Scientist: The target is a Pandoraea protein containing a tetratricopeptide repeat group 5 domain. Where does this nanobody sit on it?

Target sequence: MRQDDIHPGAFARPGSRQAPSNSHFPAIDGPIDPHALAHAHALHAANDLEGAAQAFAAICRALPADATAYKAFGYVLCQLGDYRNAIAPLMVAVTREYGNPEPLYFAALCMQQIGDVRTAREMAVDALEMVRCSDRRSSLDLDLSLTRLLDAL

Starting nanobody: DVQLVESGGGLVQPGGSLRLSCAASGFTFSDYSMGWFRQAPGKEREFIGAITSRSGTTYYAVSEKGRFTISRDNSKNTLYLQMNSLRPEDTAVYYCAASRFFYRVLQGDPEAYWGQGTLVTVSS

The predicted pose of the binder on its target:
Amino acid sequence: MRQDDIHPGAFARPGSRQAPSNSHFPAIDGPIDPHALAHAHALHAANDLEGAAQAFAAICRALPADATAYKAFGYVLCQLGDYRNAIAPLMVAVTREYGNPEPLYFAALCMQQIGDVRTAREMAVDALEMVRCSDRRSSLDLDLSLTRLLDAL
Amino acid sequence: DVQLVESGGGLVQPGGSLRLSCAASGFTFSDYSMGWFRQAPGKEREFIGAITSRSGTTYYAVSEKGRFTISRDNSKNTLYLQMNSLRPEDTAVYYCAASRFFYRVLQGDPEAYWGQGTLVTVSS
């Protein structure tokens, strides 16, 4: 078997390979511990990507239903070049962040990076439809990014 | 003209199994992504899992511990949900959904096609 300030250049180049991993966790209802979330984001901001990944993984394990932590976890995994493992958290974010094409766009990039061009194209077409059907111009950079991705595939 | 009709619900004891079916008509089944949702009384509708039209890839909610399996049979225009090791908290009305766009299924988009639901009760 992924908001407005994302830097596409932070992802590793195509062809990188990463060890696969996945798991399912029990659902836990409740708010994220704001101290744990703030700590994970602080590690990310300090460019401690390994530490950020471990911190976000722990939050997702504790609160599997929270899309915010899954999205951040997926993004950090992308920055680490762990594209295969980034896909599952990003797809969780897709199911929880109604109307947000961004996690699906990054999942498509991850699929491209691991060489699954067919799935990458499928995800990118879906994400582009979300952008264009929403009539929100806050996603202008995504329309351009998705168009370029589809052209490269 | 689009219809999605769930069936296979009923009363089952904890630890038991059920297979739900969703019979589809009114569209070219193989072009549509499909998914399962459930809604317990007083709760929000919950995503269970989905299967894409093109790649046939399945995605499951993180809360599932591998107890549920989604499959489709394009020759019968039918989506399936196999549920094992059922628990009282699995009691809900189960809905299938269909869309040409997989993201609409994943997100429970109101613009997707929805079935009427089938009730599953897990009780001693």
């Amino acid at each position: 078997m992924r908001q407005d300030d994302i830097h596409p250049g932070a992802f590793a180049r195509p062809g990188s390979r990463q060890a696969p991993s996945n798991s399912h966790f029990p659902a836990i209802d409740g708010p994220i511990d704001p101290h744990a979330l703030a700590h994970a984001h602080a590690l990310h901001a300090a460019n401690d990507l390994e530490g950020a990944a471990q911190a976000f993984a722990a939050i997702c394990r504790a609160l599997p239903a929270d899309a915010t932590a899954y999205k951040a976890f997926g993004y950090v995994l992308c920055q680490l070049g762990d594209y295969r493992n980034a896909i599952a958290p990003l797809m969780v974010a897709v199911t929880r962040e109604y109307g947000n094409p961004e996690p699906l766009y990054f999942a498509a990039l991850c699929m491209q990076q691991i060489g699954d061009v067919r799935t990458a194209r499928e995800m990118a077409v879906d994400a582009l439809e979300m952008v264009r059907c929403s009539d929100r111009r806050s996603s202008l950079d995504l329309d351009l990014s998705l168009t370029r991705l589809l052209d490269a595939l | 003209d689009v219809q999605l009709v769930e069936s296979g619900g009923g009363l089952v004891q904890p630890g038991g199994s059920l297979r739900l079916s969703c019979a589809a008509s009114g569209f070219t089944f193989s072009d549509y992504s499909m998914g399962w949702f459930r809604q317990a009384p007083g709760k929000e509708r919950e995503f269970i899992g989905a299967i894409t039209s093109r790649s046939g890839t399945t995605y499951y909610a993180v809360s599932e511990k591998g107890r549920f399996t989604i499959s489709r049979d394009n020759s019968k225009n039918t989506l399936y949900l196999q549920m094992n090791s059922l628990r009282p908290e699995d009691t809900a009305v189960y809905y299938c959904a269909a869309s040409r766009f997989f993201y609409r299924v994943l997100q429970g988009d109101p613009e997707a096609y929805w079935g009427q639901g089938t009730l599953v009760t897990v009780s001693s």

Colleague: On a mostly helical surface. Numbering each chain sequentially, the target offers a largely nonpolar patch at M91, V92, V94 and T95, a loop around Y98, and an acidic stretch of E122, D126 and E129 beside R118. All structures and outcomes here are computed predictions, and real binding may differ.

Scientist: Call the best design so far the parent. Is the binder's F102Y mutant better, worse or the same?

Colleague: About the same, by prediction, so the parent stays. Either residue at this CDR3 position makes a backbone hydrogen bond to target D126, which needs no added hydroxyl. The pose shifts, gaining some contacts elsewhere but losing a bond to target E97.

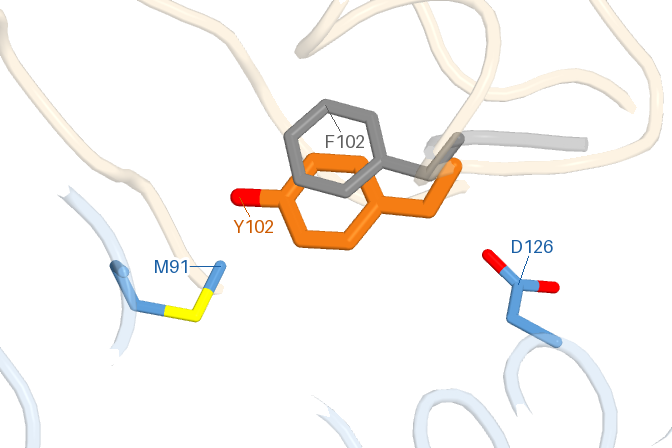
F102Y near target M91 and D126, with the old side chain gray, the new one orange and target residues blue. Each close-up shows one of several predicted models, with close polar atoms joined by dashes; some don't hold up in repeat predictions, and the text doesn't count them.

Scientist: Where does T52K+Y103N stand relative to the parent?

Colleague: Far behind in the predictions. In the parent, CDR2's T52 rests against target E122, while CDR3's Y103 lies across target D126, E129 and M130. The mutant cannot be placed reliably. Losing the broad ring may matter, but this pair doesn't separate the replacements.

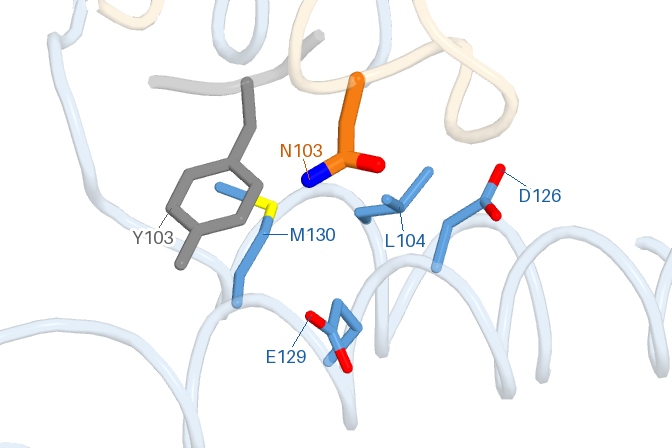
Y103N with target L104, D126, E129 and M130.

Scientist: What's Q107H likely to do to binding?

Colleague: Likely diminish it. Q107 in CDR3 hydrogen-bonds to the target backbone at V94, E97 and G99, and nestles against V94 and Y98. The mutant's pose is uncertain, but a rigid histidine ring probably cannot reproduce the bonds of glutamine's flexible amide.

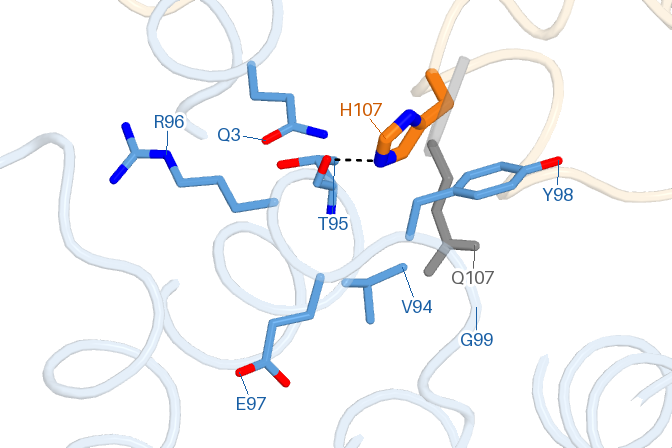
Q107H beside the target segment from V94 to G99.

Scientist: Should I expect Y103R+R104K+L106H to boost binding?

Colleague: No, expect a decline. These replacements remove the Y103 ring, alter R104's salt bridge partner role with target E129, and put a polar ring where L106 meets target V94 and T95. No dependable pose emerges, and any of these CDR3 changes could be responsible.

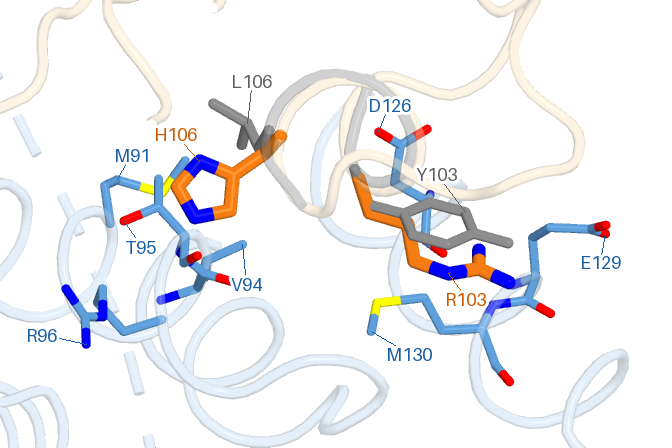
Y103R+L106H laid onto the parent's pose, near target V94, T95, D126 and E129.

Scientist: What is the net effect of S53A+R54L?

Colleague: A predicted gain in binding, making this the parent. In CDR2, S53 has no steady contact, and A53 only grazes target E122. L54 keeps the backbone hydrogen bond to target R118, adds one to E122 and leans against that residue as the pose shifts. Removing a positive charge near R118 may help, though neither replacement is isolated.

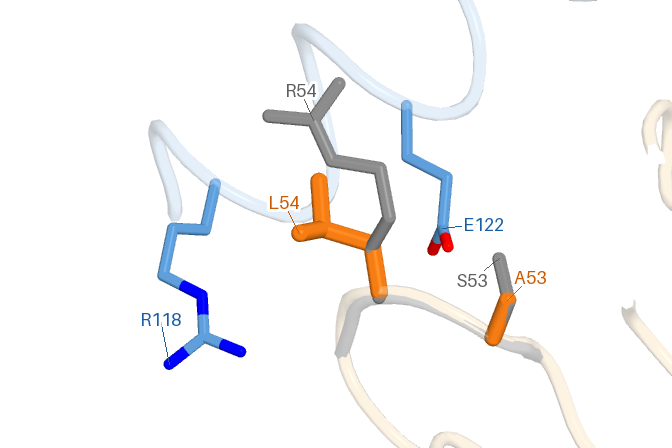
S53A+R54L near target R118 and E122, with the old binder laid onto the new pose.

Scientist: Is L54K+F101T+D109F better, worse or the same?

Colleague: Predicted to be far worse, with no trustworthy pose. Lysine returns positive charge near target R118. In CDR3, threonine removes the F101 ring from target D126 and E129, and phenylalanine lacks the carboxylate of D109, which hydrogen-bonds to target Y98. Each is a plausible cost.

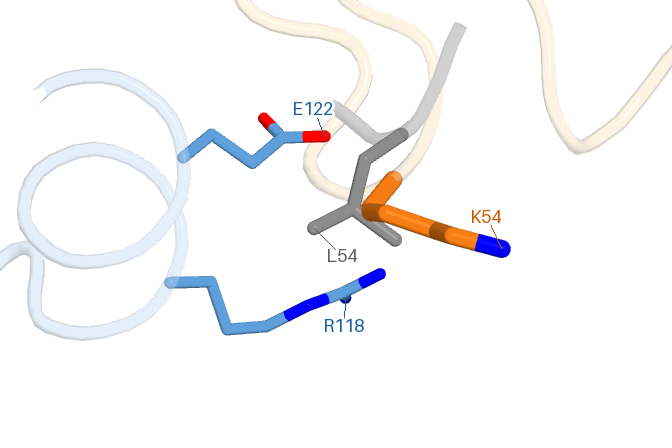
L54K with target R118 and E122.

Scientist: Where does L54R+S55D stand?

Colleague: Far behind the parent, as modelled. R54 forms a salt bridge with target E122 but sits near the like charge of target R118. D55 loses serine's hydrogen bond to E122, and binder T52 loses its own bond and packing there. The new bridge apparently cannot repay those losses.

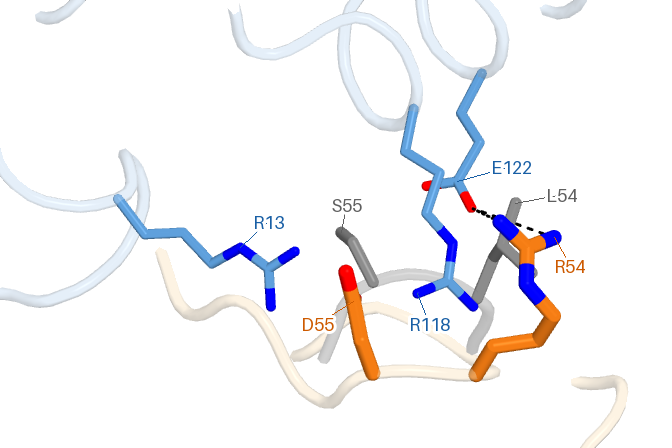
L54R+S55D near target R13, R118 and E122, with the old binder laid onto the new pose.

Scientist: What's Y59R likely to do?

Colleague: Likely diminish binding sharply. Y59 in CDR2 lies against target I6 and M91, both nonpolar. The mutant's placement is unresolved, but a charged group presumably suits those neighbours less than an aromatic ring does.

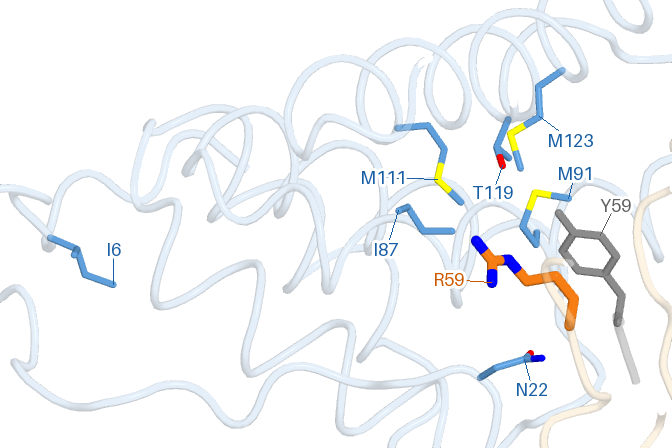
Y59R among target residues including I6, M91 and M123.

Scientist: Should I expect a boost from F101R?

Colleague: No, expect a steep decline. Arginine gains a salt bridge with target E129 but gives up phenylalanine's contact with D126. The pose shifts, and binder T52 loses its hydrogen bond to target E122. These changes only partly explain so large a drop.

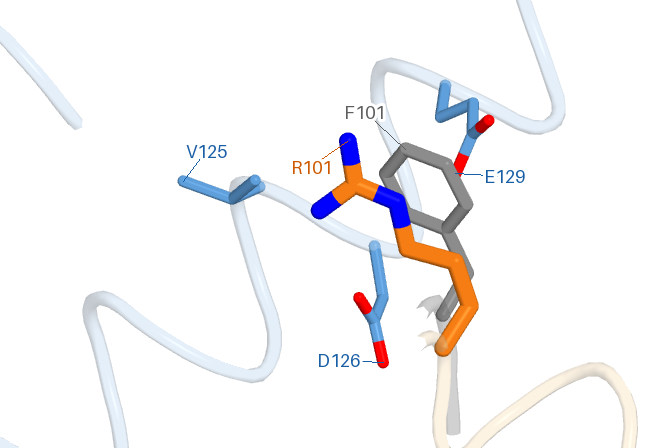
F101R with target V125, D126 and E129.

Scientist: What is the net effect of Y103N alone?

Colleague: A large predicted loss in binding, with no reliable pose. This replacement is therefore damaging even without T52K. Asparagine could still make a backbone bond to target D126, so the likelier cost is losing the ring that covers D126, E129 and M130.

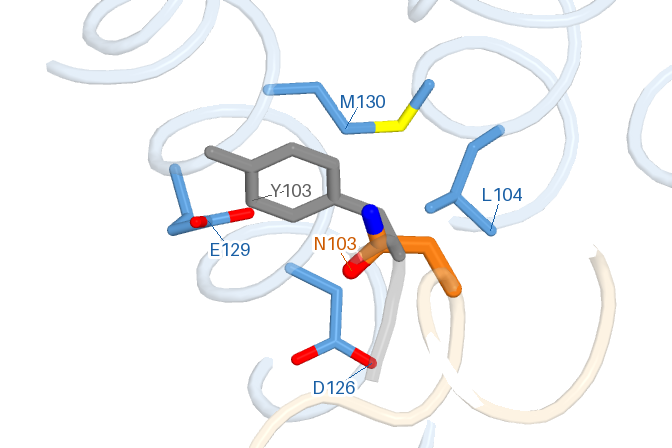
Y103N beside target L104, D126, E129 and M130.

Scientist: Is T52R+F101R+E111R better, worse or the same?

Colleague: Better, by prediction, and it becomes the parent. R52 trades threonine's hydrogen bond to target E122 for salt bridges with E122 and D126. R101 now meets target C133, which CDR3's R111 just brushes, whereas E111 has no steady contact. In the shifted pose, binder L54 lets go of E122, and F102 loses its bond to D126.

Added positive charge plausibly suits this acidic stretch. Since F101R alone fares badly, its companions appear to offset or change its effect, though their shares are unknown.

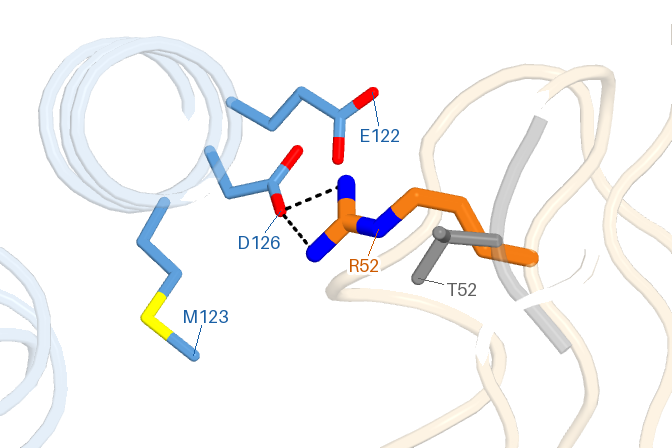
T52R with target E122, M123 and D126.

Scientist: Where does R52W+S55V+L106F stand?

Colleague: Far behind in the predictions, without a settled pose. Tryptophan cannot form R52's salt bridges, valine replaces a serine that only skims target E122, and phenylalanine may crowd L106's spot against target V94 and T95. Lost charge and added bulk could both contribute.

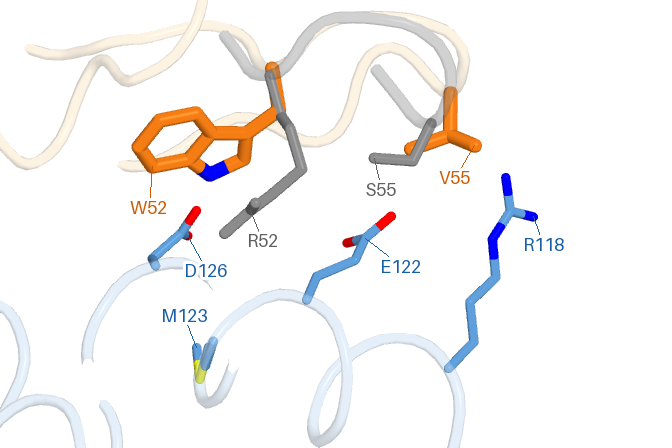
R52W+S55V laid onto the parent's pose, near target R118, E122, M123 and D126.

Scientist: What's R52W+R101K likely to do?

Colleague: Likely weaken binding greatly. The nanobody adopts a different pose, with W52 against target E122 and M123 but without arginine's salt bridges. K101 leaves target C133 and pairs with E129. Both mutants carrying W52 fare badly, suggesting that arginine matters here, although neither isolates it.

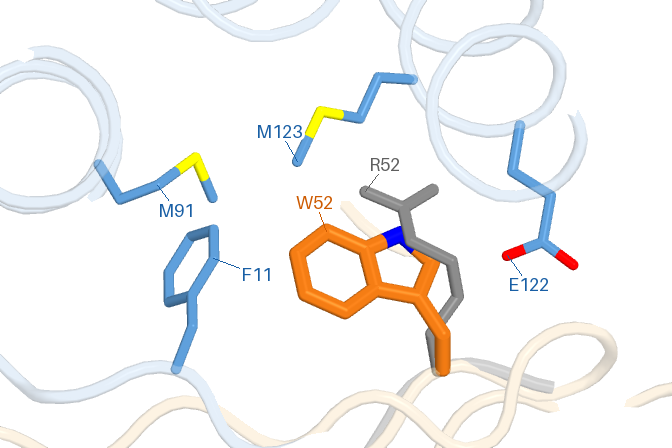
R52W near target F11, M91, E122 and M123, with the old binder laid onto the new pose.

Scientist: Should I expect L54S to boost binding?

Colleague: Yes, a boost is predicted, and this becomes the parent. L54 no longer has a steady target contact, whereas serine hydrogen-bonds to target E122. The pose shifts, bringing binder R101 against target E129. A small hydroxyl seems to suit this charged spot better than an idle hydrophobic side chain.

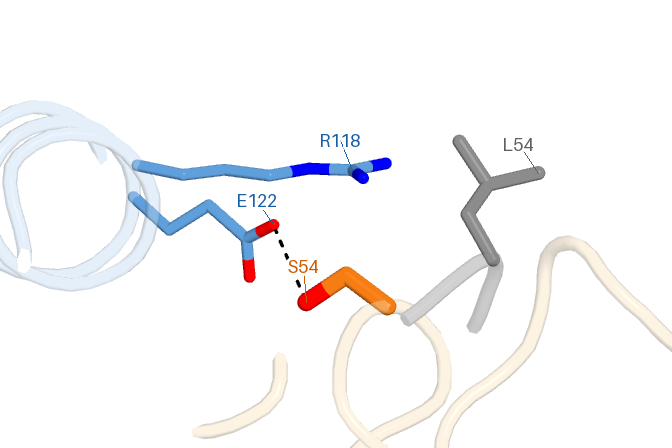
L54S with target R118 and E122.

Scientist: What is the net effect of R52V+Y103D?

Colleague: A large computed loss in binding, and no credible pose. Valine cannot keep R52's salt bridge with target E122. Aspartate removes the Y103 ring and would put negative charge beside target D126 and E129, probably adding repulsion to lost packing.

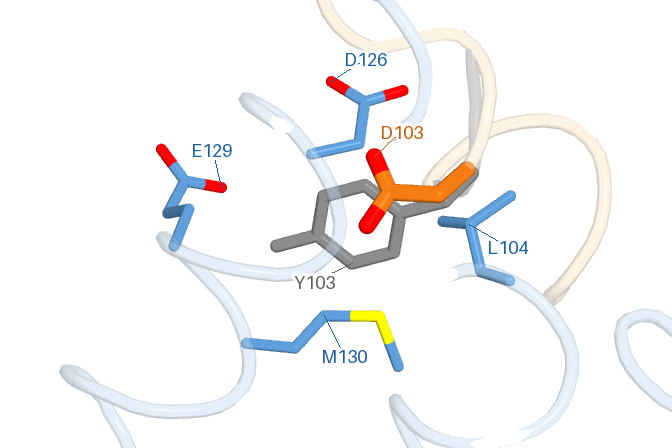
Y103D laid onto the parent's pose, near target L104, D126, E129 and M130.

Scientist: Which design comes out best overall?

Colleague: The one carrying T52R+S53A+R54S+F101R+E111R relative to the start. It is predicted to be far better than the starting nanobody, with a confidently modelled interface.

Final sequence: DVQLVESGGGLVQPGGSLRLSCAASGFTFSDYSMGWFRQAPGKEREFIGAIRASSGTTYYAVSEKGRFTISRDNSKNTLYLQMNSLRPEDTAVYYCAASRRFYRVLQGDPRAYWGQGTLVTVSS

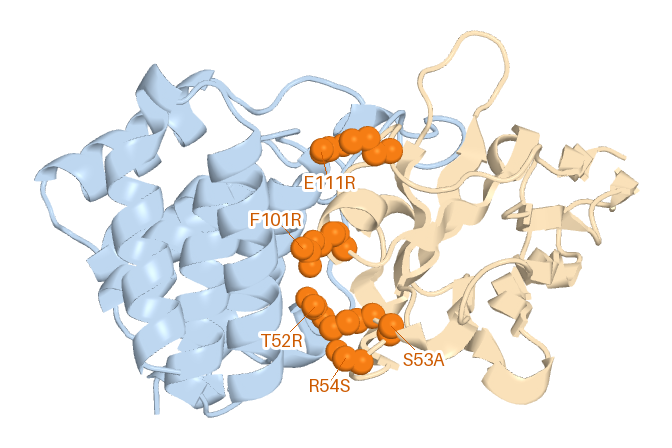
The whole final complex, with the target pale blue, the binder pale orange and side chains that differ from the start as orange spheres.

Scientist: So what does this target want from a binder?

Colleague: The predictions favor positive charges and hydrogen-bond donors along its acidic stretch: binder R52 and S54 at target E122, and binder R101 and R104 at target E129. They also favor aromatic rings, with binder Y103 across target D126, E129 and M130, and binder Y59 on target M91.

Binder Q107 supplies an amide for the target backbone around V94 to G99. The binder's hydrophobic L106 and framework F47 and V62 cover target V92, V94 and T95, while binder D109 and P110 meet target Y98.

The predictions disfavor trading the Y59 or Y103 ring for a charged or small polar group, or Q107 for histidine. Combinations that put a hydrophobic residue at binder position 52 or return positive charge to 54 also fare poorly. Charge needs the proper setting, since R101 is unfavorable alone and appears in an improved design only alongside R52 and R111.